# Nanobody mutations against a nuclear transport factor 2 family protein

The target is a nuclear transport factor 2 family protein from *Paludibacterium* sp.

Target sequence: MARQINGAVKVARAYFEAMANKDVAGVLALAAEQVTCDSPAGSLSGVQAYRGFHEGFARMLEKLTLQALFGDEERAVIVYRADTLPVKGGYVTEHLTVRAGKIVADQFIYDAAPYAAYLAALPQR

Starting nanobody, numbered sequentially: EVQLVESGGGVVQPGGSLRLSCVASRIPVRLYDMAWYRQTPGNQRDWLATIVPLGWTSYADSVKGRFTVSRDNAKNTVYLQMNSLRPEDTALYYCRDEARGYWGQGTLVTVSS

Co-folded model of the target and the binder:
């Protein structure tokens, strides 16, 4: 059996391309059934909740610009700039854990303060 | 400290409806992802629905089309409208602040004839 050198990097690249194209189905094809996702906005578990998160992200997303991608067979780190409805040009880092070709954990790391400020300025409804 | 208090559970016949409420204190529900979960005996809590700060919602396949999450920011309350209830919806229902991991105490829903 051939060993997958930098297997998580390969998954992360496909994941970033799908996310950047708002291809939520393509993102989910790379996710494990029990995927976990952790971010300043919340934590979730399971591919259905992960779909909901990525559908929301796709709605607010204007453009992603890849800055860096690193990793090995099991883990990858993607750094990118995100232009979104609330915040333009924000840096985002995702730390992905990959097992058997599927994302099992996705940790979003970004400065939440500009998003919180945007939300606080909206009228209460 | 944050408190989440669920209410609105009860006994209902199959095909019936209930609306659950989750009143939050010490956190504004408009600023955080708020979610509903349920738990049956012997199982882990299952995610059902989330409402995000911008108002978008998402649902587990098992409840999509039957359950609706919503909120009233002025009352600092999140709702779960449950329609077309089935016996398998019988569970303890929890509200959760996803950002900080706070759980409510739960409200029991029983669907039986």
């Amino acid at each position: 059996m051939a060993r997958q050198i930098n297997g998580a990097v390969k998954v992360a690249r496909a994941y970033f391309e799908a996310m950047a194209n708002k291809d939520v189905a393509g993102v989910l094809a790379l996710a494990a059934e029990q995927v976990t996702c952790d971010s300043p906005a919340g934590s979730l578990s399971g591919v259905q909740a992960y779909r909901g998160f990525h559908e929301g992200f796709a709605r607010m997303l204007e453009k992603l610009t890849l800055q860096a991608l690193f990793g090995d067979e099991e883990r990858a780190v993607i750094v990118y700039r995100a232009d979104t409805l609330p915040v333009k040009g924000g840096y985002v880092t995702e730390h992905l854990t990959v097992r058997a070709g599927k994302i099992v954990a996705d940790q979003f790391i970004y400065d939440a303060a500009p998003y919180a400020a945007y939300l606080a300025a909206l009228p209460q409804r | 400290e944050v408190q989440l208090v669920e209410s609105g559970g009860g006994v209902v016949q199959p095909g019936g409806s209930l609306r659950l409420s989750c009143v939050a204190s010490r956190i504004p529900v408009r600023l955080y992802d708020m979610a509903w979960y349920r738990q049956t005996p012997g199982n882990q809590r299952d995610w059902l629905a989330t409402i995000v700060p911008l108002g978008w919602t998402s649902y587990a396949d098992s409840v999509k089309g039957r359950f609706t999450v919503s909120r009233d920011n002025a009352k600092n309350t999140v709702y779960l409208q449950m329609n077309s209830l089935r016996p398998e919806d019988t569970a303890l229902y929890y509200c959760r602040d996803e950002a900080r991991g706070y759980w409510g105490q739960g409200t029991l829903v029983t669907v039986s004839s």

All structures and outcomes here are computational predictions, and none has been confirmed by experiment.

## Trial 1: Ala99→Ser

Binder Ala99, in CDR3, only grazes the target's Ala41 and Gly42. The predicted effect of Ala99→Ser is lower affinity, so the starting design stays. The variant has no reliable docking pose. Its added hydroxyl may lack room or a hydrogen-bonding partner beside this target loop.

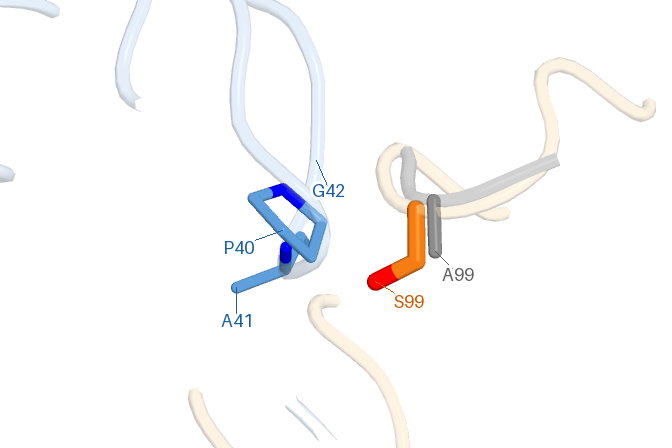
Ala99→Ser overlaid on the earlier pose by target Pro40, Ala41 and Gly42, with the old side chain gray, the new one orange and target residues blue. Only one of the repeated predictions is pictured each time, with dashes for its possible hydrogen bonds; the text counts only contacts that most of the models share.

## Trial 2: Pro28→Ile and Val52→Asn

Neither Pro28 in CDR1 nor Val52 in CDR2 touches the target consistently. The variant carrying Pro28→Ile and Val52→Asn is predicted to bind worse and is set aside. Its placement is uncertain, and the contacts explain neither the loss nor which mutation causes it.

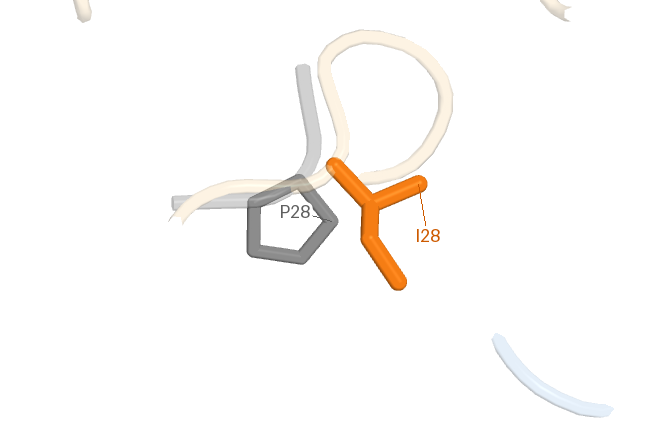
Pro28→Ile, with no target residue near enough to draw.

## Trial 3: Leu31→Gly and Ala99→Val

Leu31 in CDR1 rests against Leu119 on a target helix, while Ala99 skims target Ala41 and Gly42. Taken together, Leu31→Gly and Ala99→Val appear to disfavor binding in the model, and neither is kept. No dependable pose emerges. Glycine removes a hydrophobic side chain and valine may crowd the target loop, so either could be responsible.

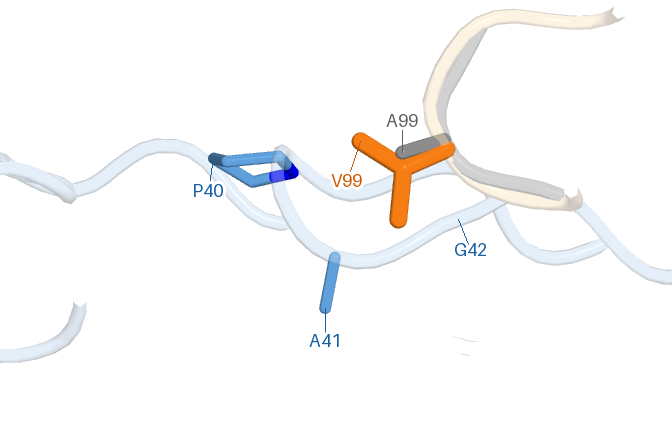
Ala99→Val overlaid on the earlier pose beside target Pro40, Ala41 and Gly42.

## Trial 4: Leu54→Phe

Leu54 in CDR2 lies against the target's Pro86 and Leu119. Leu54→Phe is expected to lower affinity and is not adopted. The variant cannot be placed with confidence. An aromatic ring is chemically reasonable beside these nonpolar residues, and the contacts do not explain the result in this background.

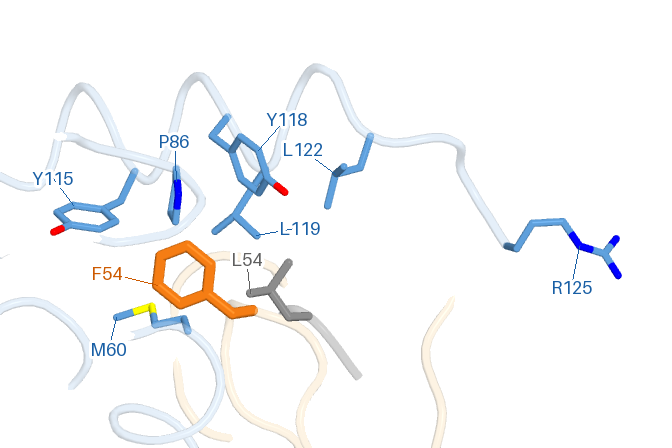
Leu54→Phe among target Met60, Pro86, Tyr115, Tyr118 and Leu119.

## Trial 5: Glu98→Ile and Ala99→Ile

In CDR3, Glu98 forms a backbone-to-backbone hydrogen bond with Ser43 on a target strand, next to the lightly engaged Ala99. Glu98→Ile with Ala99→Ile lowers predicted affinity, and both are discarded. The pose becomes uncertain. Isoleucine can make the same backbone bond, but two adjacent branched side chains may disturb the geometry it requires.

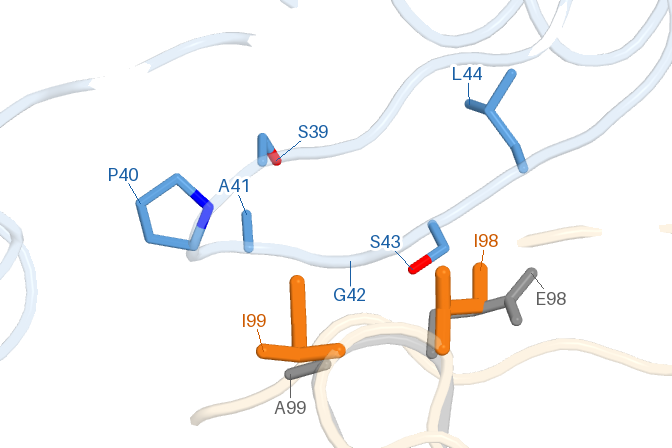
Glu98→Ile and Ala99→Ile overlaid on the earlier pose along target Ser39 through Leu44.

## Trial 6: Leu31→Ile and Gly55→Ile

Leu31 contacts target Leu119, whereas Gly55 in CDR2 has no stable partner. With Leu31→Ile and Gly55→Ile, the nanobody is predicted to bind worse, so the starting design stands. No convincing complex forms. Isoleucine preserves hydrophobicity at 31 but changes shape, and at 55 it may strain a turn that relies on glycine's flexibility. The two effects cannot be separated.

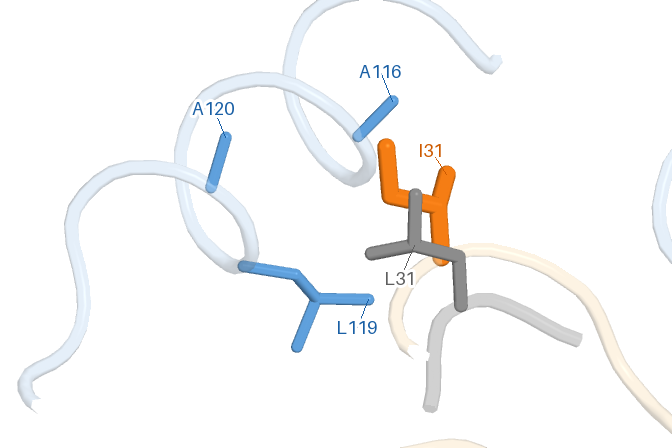
Leu31→Ile near target Ala116, Leu119 and Ala120.

## Trial 7: Tyr59→Leu

Binder Tyr59, in CDR2, hydrogen-bonds through its backbone to the target's Arg51. On its own, Tyr59→Leu appears to disfavor binding in the prediction and is dropped. The variant lacks a trustworthy pose. Because leucine retains the backbone groups, the contact offers no direct explanation, although the ring might support the nanobody's own structure.

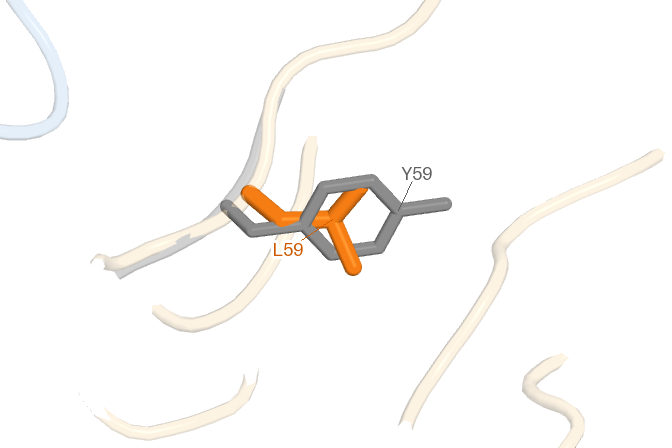
Tyr59→Leu, with no target residue within drawing range.

## Trial 8: Trp56→Tyr

Binder Trp56, in CDR2, covers Gly56, Arg59 and Met60 on a target helix. Trp56→Tyr is expected to reduce affinity, so tryptophan remains. The model finds no secure placement. A helical glycine leaves a flat patch, which the broad indole probably covers better than tyrosine's smaller ring.

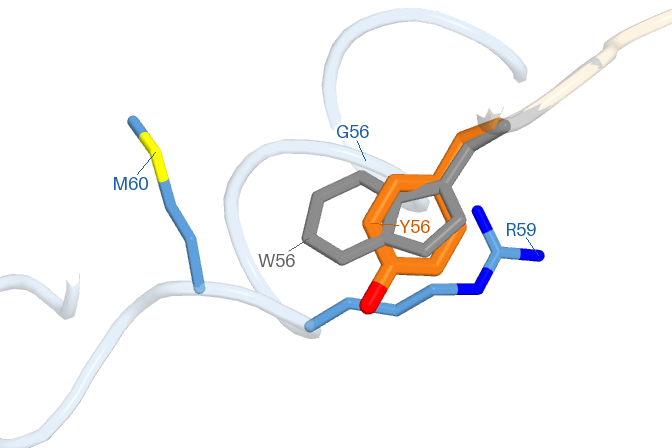
Trp56→Tyr overlaid on the earlier pose against target Gly56, Arg59 and Met60.

## Trial 9: Asp33→Tyr and Ser58→Ala

Asp33 in CDR1 just brushes target Ala41, and Ser58 in CDR2 sits against target Gly52. Asp33→Tyr with Ser58→Ala raises predicted affinity, making this the best design so far.

Tyr33 forms a backbone-to-backbone hydrogen bond with target Ala41 and packs against it and the target's Gly42, Leu44 and Phe53. Ala58 keeps the Gly52 contact. Binder Leu31, Tyr32 and Thr50 gain contacts with target Ala116, Ala41 and Leu44, respectively, while binder Arg30 loses target Gln124 and binder Tyr59 loses its bond to target Arg51. Replacing a short, charged side chain with a ring on this nonpolar surface plausibly drives the gain, though neither mutation is tested alone.

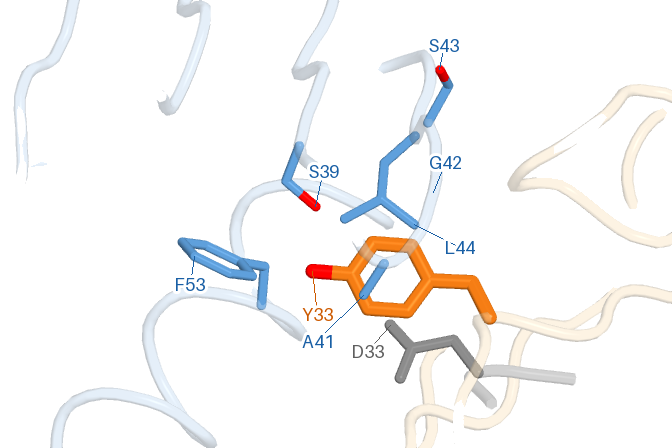
Asp33→Tyr beside target Ser39, Ala41, Gly42, Leu44 and Phe53.

## Trial 10: Leu31→Asn and Tyr33→Lys

Leu31 now touches target Ala116 and Leu119, and Tyr33 spans the surface from target Ala41 to Phe53. The Leu31→Asn, Tyr33→Lys variant is predicted to bind far worse than the best design so far and is rejected. It has no reliable pose. Both mutations put polar groups against largely nonpolar surfaces, where shedding water is probably costly.

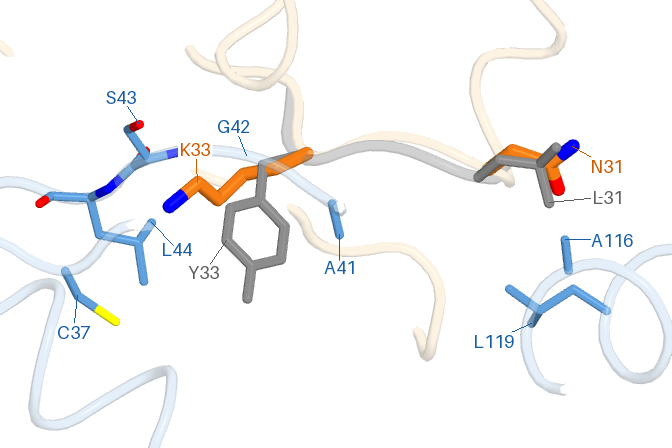
Leu31→Asn and Tyr33→Lys overlaid on the earlier pose near target Ala41, Leu44, Ala116 and Leu119.

## Trial 11: Ala99→Val

In the best design so far, Ala99 lightly touches target Pro40, Ala41 and Gly42. Taken alone, Ala99→Val appears to disfavor binding strongly in the model, and alanine stays. Docking is again uncertain. Since both polar serine and nonpolar valine fare worse here, limited space is a likelier cause than polarity.

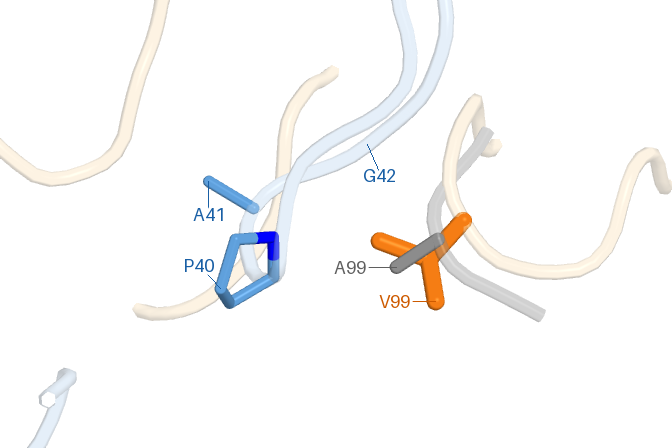
Ala99→Val next to target Pro40, Ala41 and Gly42.

## Trial 12: Pro28→Ile and Leu54→Phe

Pro28 still has no lasting contact, while Leu54 now lies among target Met60, Pro86, Tyr118 and Leu119. Pro28→Ile with Leu54→Phe is expected to raise affinity, and the pair joins the best design so far.

Ile28 also lacks a steady partner, but Phe54 keeps leucine's contacts and adds target Tyr115. Binder Arg30 gains hydrogen bonds to the backbone of target Leu119 and Leu122, and binder Asp61 stops packing against target Gln48. The ring may fill this hydrophobic pocket more completely. Yet Leu54→Phe alone fares worse in trial 4, so any benefit seems to depend on Ile28 or the mutations from trial 9.

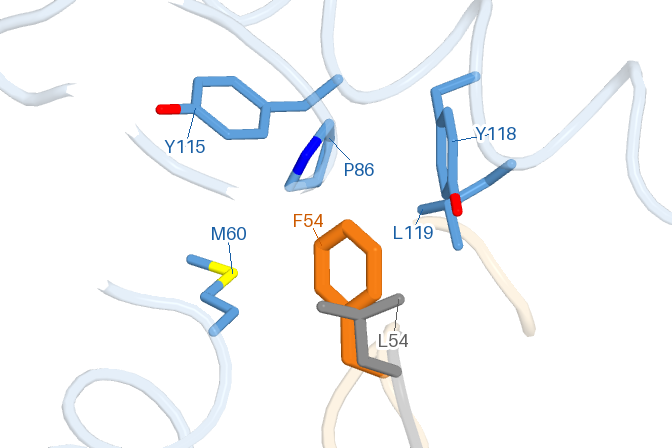
Leu54→Phe surrounded by target Met60, Pro86, Tyr115, Tyr118 and Leu119.

## Trial 13: Arg30→Gly and Ala99→Pro

Arg30 in CDR1 packs against target Leu119 and hydrogen-bonds to the backbone of Leu119, Leu122 and Pro123, while Ala99 grazes target Ala41 and Gly42. Arg30→Gly with Ala99→Pro sharply lowers predicted affinity, and neither is carried forward. No credible pose remains. Glycine cannot replace arginine's hydrogen-bond donors at the end of the target helix, and proline may distort CDR3, so both could contribute.

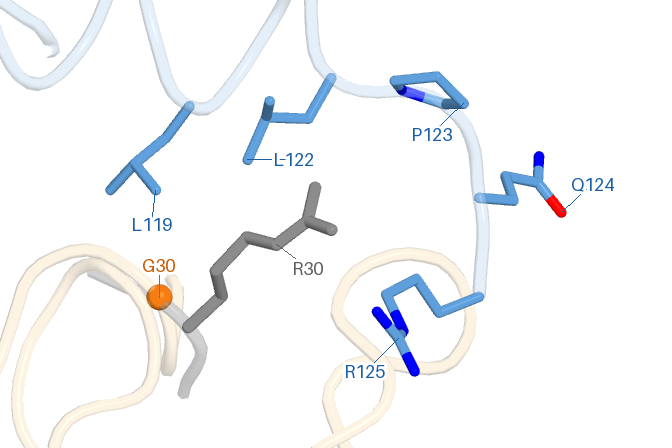
Arg30→Gly near target Leu119, Leu122, Pro123, Gln124 and Arg125.

## Trial 14: Val52→Phe

Binder Val52, in CDR2, makes no consistent contact with the target. The Val52→Phe variant is predicted to bind far better and becomes the best design so far.

The new ring reaches the target's Leu44, Gly52 and Phe53, and binder Trp56 gains a hydrogen bond to the backbone of that glycine. Phenylalanine probably fills a hydrophobic gap between strand and helix that valine is too short to reach. As the only mutation, it can be credited with the improvement.

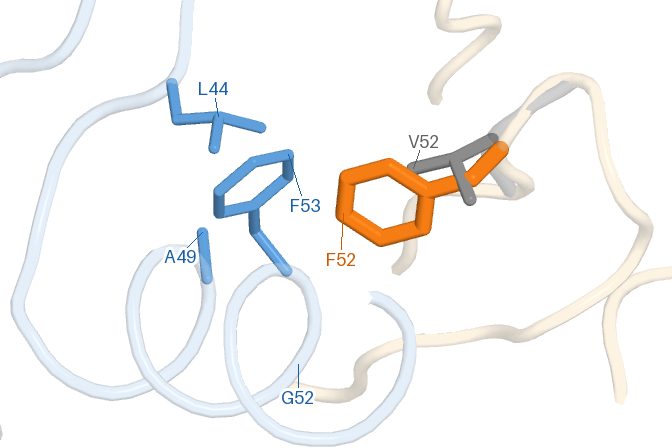
Val52→Phe facing target Leu44, Ala49, Gly52 and Phe53.

## Trial 15: Tyr32→Leu and Phe54→Tyr

Tyr32 in CDR1 leans on target Ala41, and Phe54 occupies the pocket of target Met60, Pro86, Tyr115, Tyr118 and Leu119. Together, Tyr32→Leu and Phe54→Tyr appear to disfavor binding strongly in the prediction, and both are left out.

Leu32 scarcely reaches Ala41, Tyr54 loses Tyr115, and binder Trp56 loses its hydrogen bond to target Gly52. The added hydroxyl may displace the ring within a nonpolar pocket, but the weaker packing at 32 could matter as much.

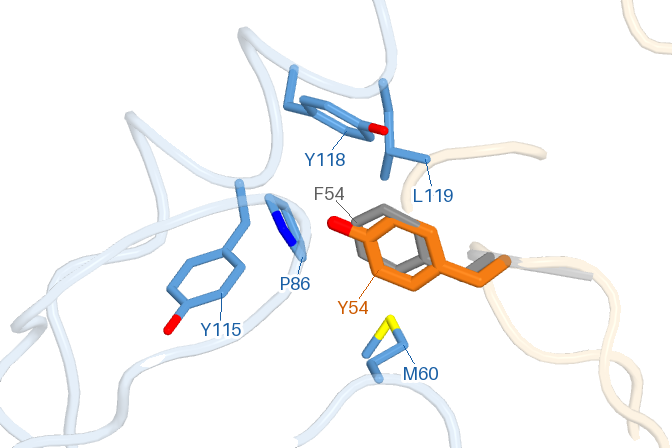
Phe54→Tyr among target Met60, Pro86, Tyr115, Tyr118 and Leu119.

## Trial 16: Tyr32→Glu and Pro53→Ile

Tyr32 contacts target Ala41, while binder Pro53 in CDR2 just meets target Ala41 and Leu119. Tyr32→Glu with Pro53→Ile is expected to lower affinity greatly, and the pair is discarded. The variant has no well-defined pose. Glutamate puts a charge beside a nonpolar loop, and losing proline may loosen CDR2 between its two phenylalanines; either could account for the loss.

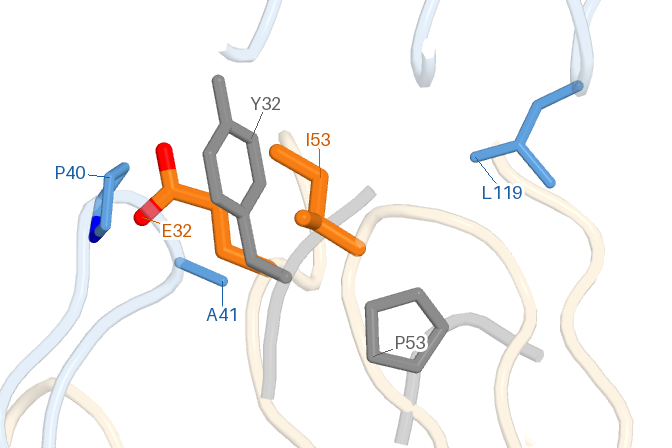
Tyr32→Glu and Pro53→Ile near target Pro40, Ala41 and Leu119.

## The final design and what the target favors

The best design overall comes from trial 14 and carries Pro28→Ile, Asp33→Tyr, Val52→Phe, Leu54→Phe and Ser58→Ala. Its interface is modelled with confidence, and it is predicted to bind far better than the starting nanobody.

Final sequence: EVQLVESGGGVVQPGGSLRLSCVASRIIVRLYYMAWYRQTPGNQRDWLATIFPFGWTAYADSVKGRFTVSRDNAKNTVYLQMNSLRPEDTALYYCRDEARGYWGQGTLVTVSS

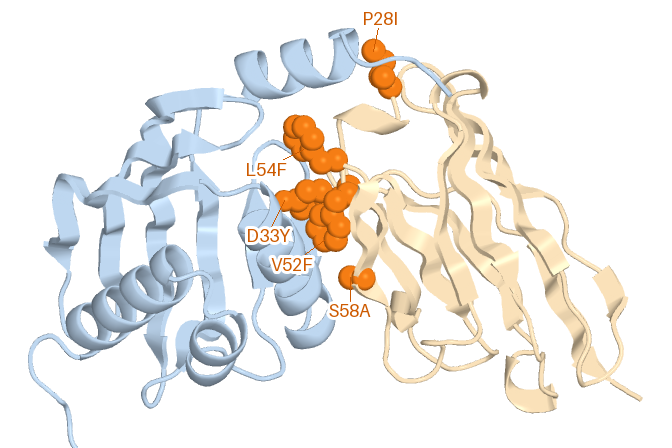
The final complex, with the target pale blue, the binder pale orange and side chains that differ from the start as orange spheres.

The predictions favor an interface built on aromatic side chains in CDR1 and CDR2. Binder Phe52, the best-supported gain, covers target Leu44, Gly52 and Phe53. Binder Tyr33 lies along target Ala41 through Leu44 and, in the final complex, also hydrogen-bonds to target Ser39. Binder Trp56 covers the target helix at Gly56, Phe57 and Met60, while binder Phe54 suits the pocket around target Tyr115 and Leu119, at least alongside the other retained mutations.

Around this core, the models favor the binder's Leu31 against target Ala116 and Leu119, its Tyr32 against target Ala41, and its Arg30 donating hydrogen bonds to the target backbone. Framework Trp47 rests on target Gln48 and Ala49, and binder Glu98 pairs its backbone with target Ser43.

The predictions argue against anything larger than alanine at binder position 99, tyrosine at 56 and leucine at 59. With less certainty, because these changes come in pairs, they also disfavor asparagine at 31, lysine at 33, a hydroxyl on the ring at 54, and replacement of Arg30, Tyr32, Pro53 or Gly55.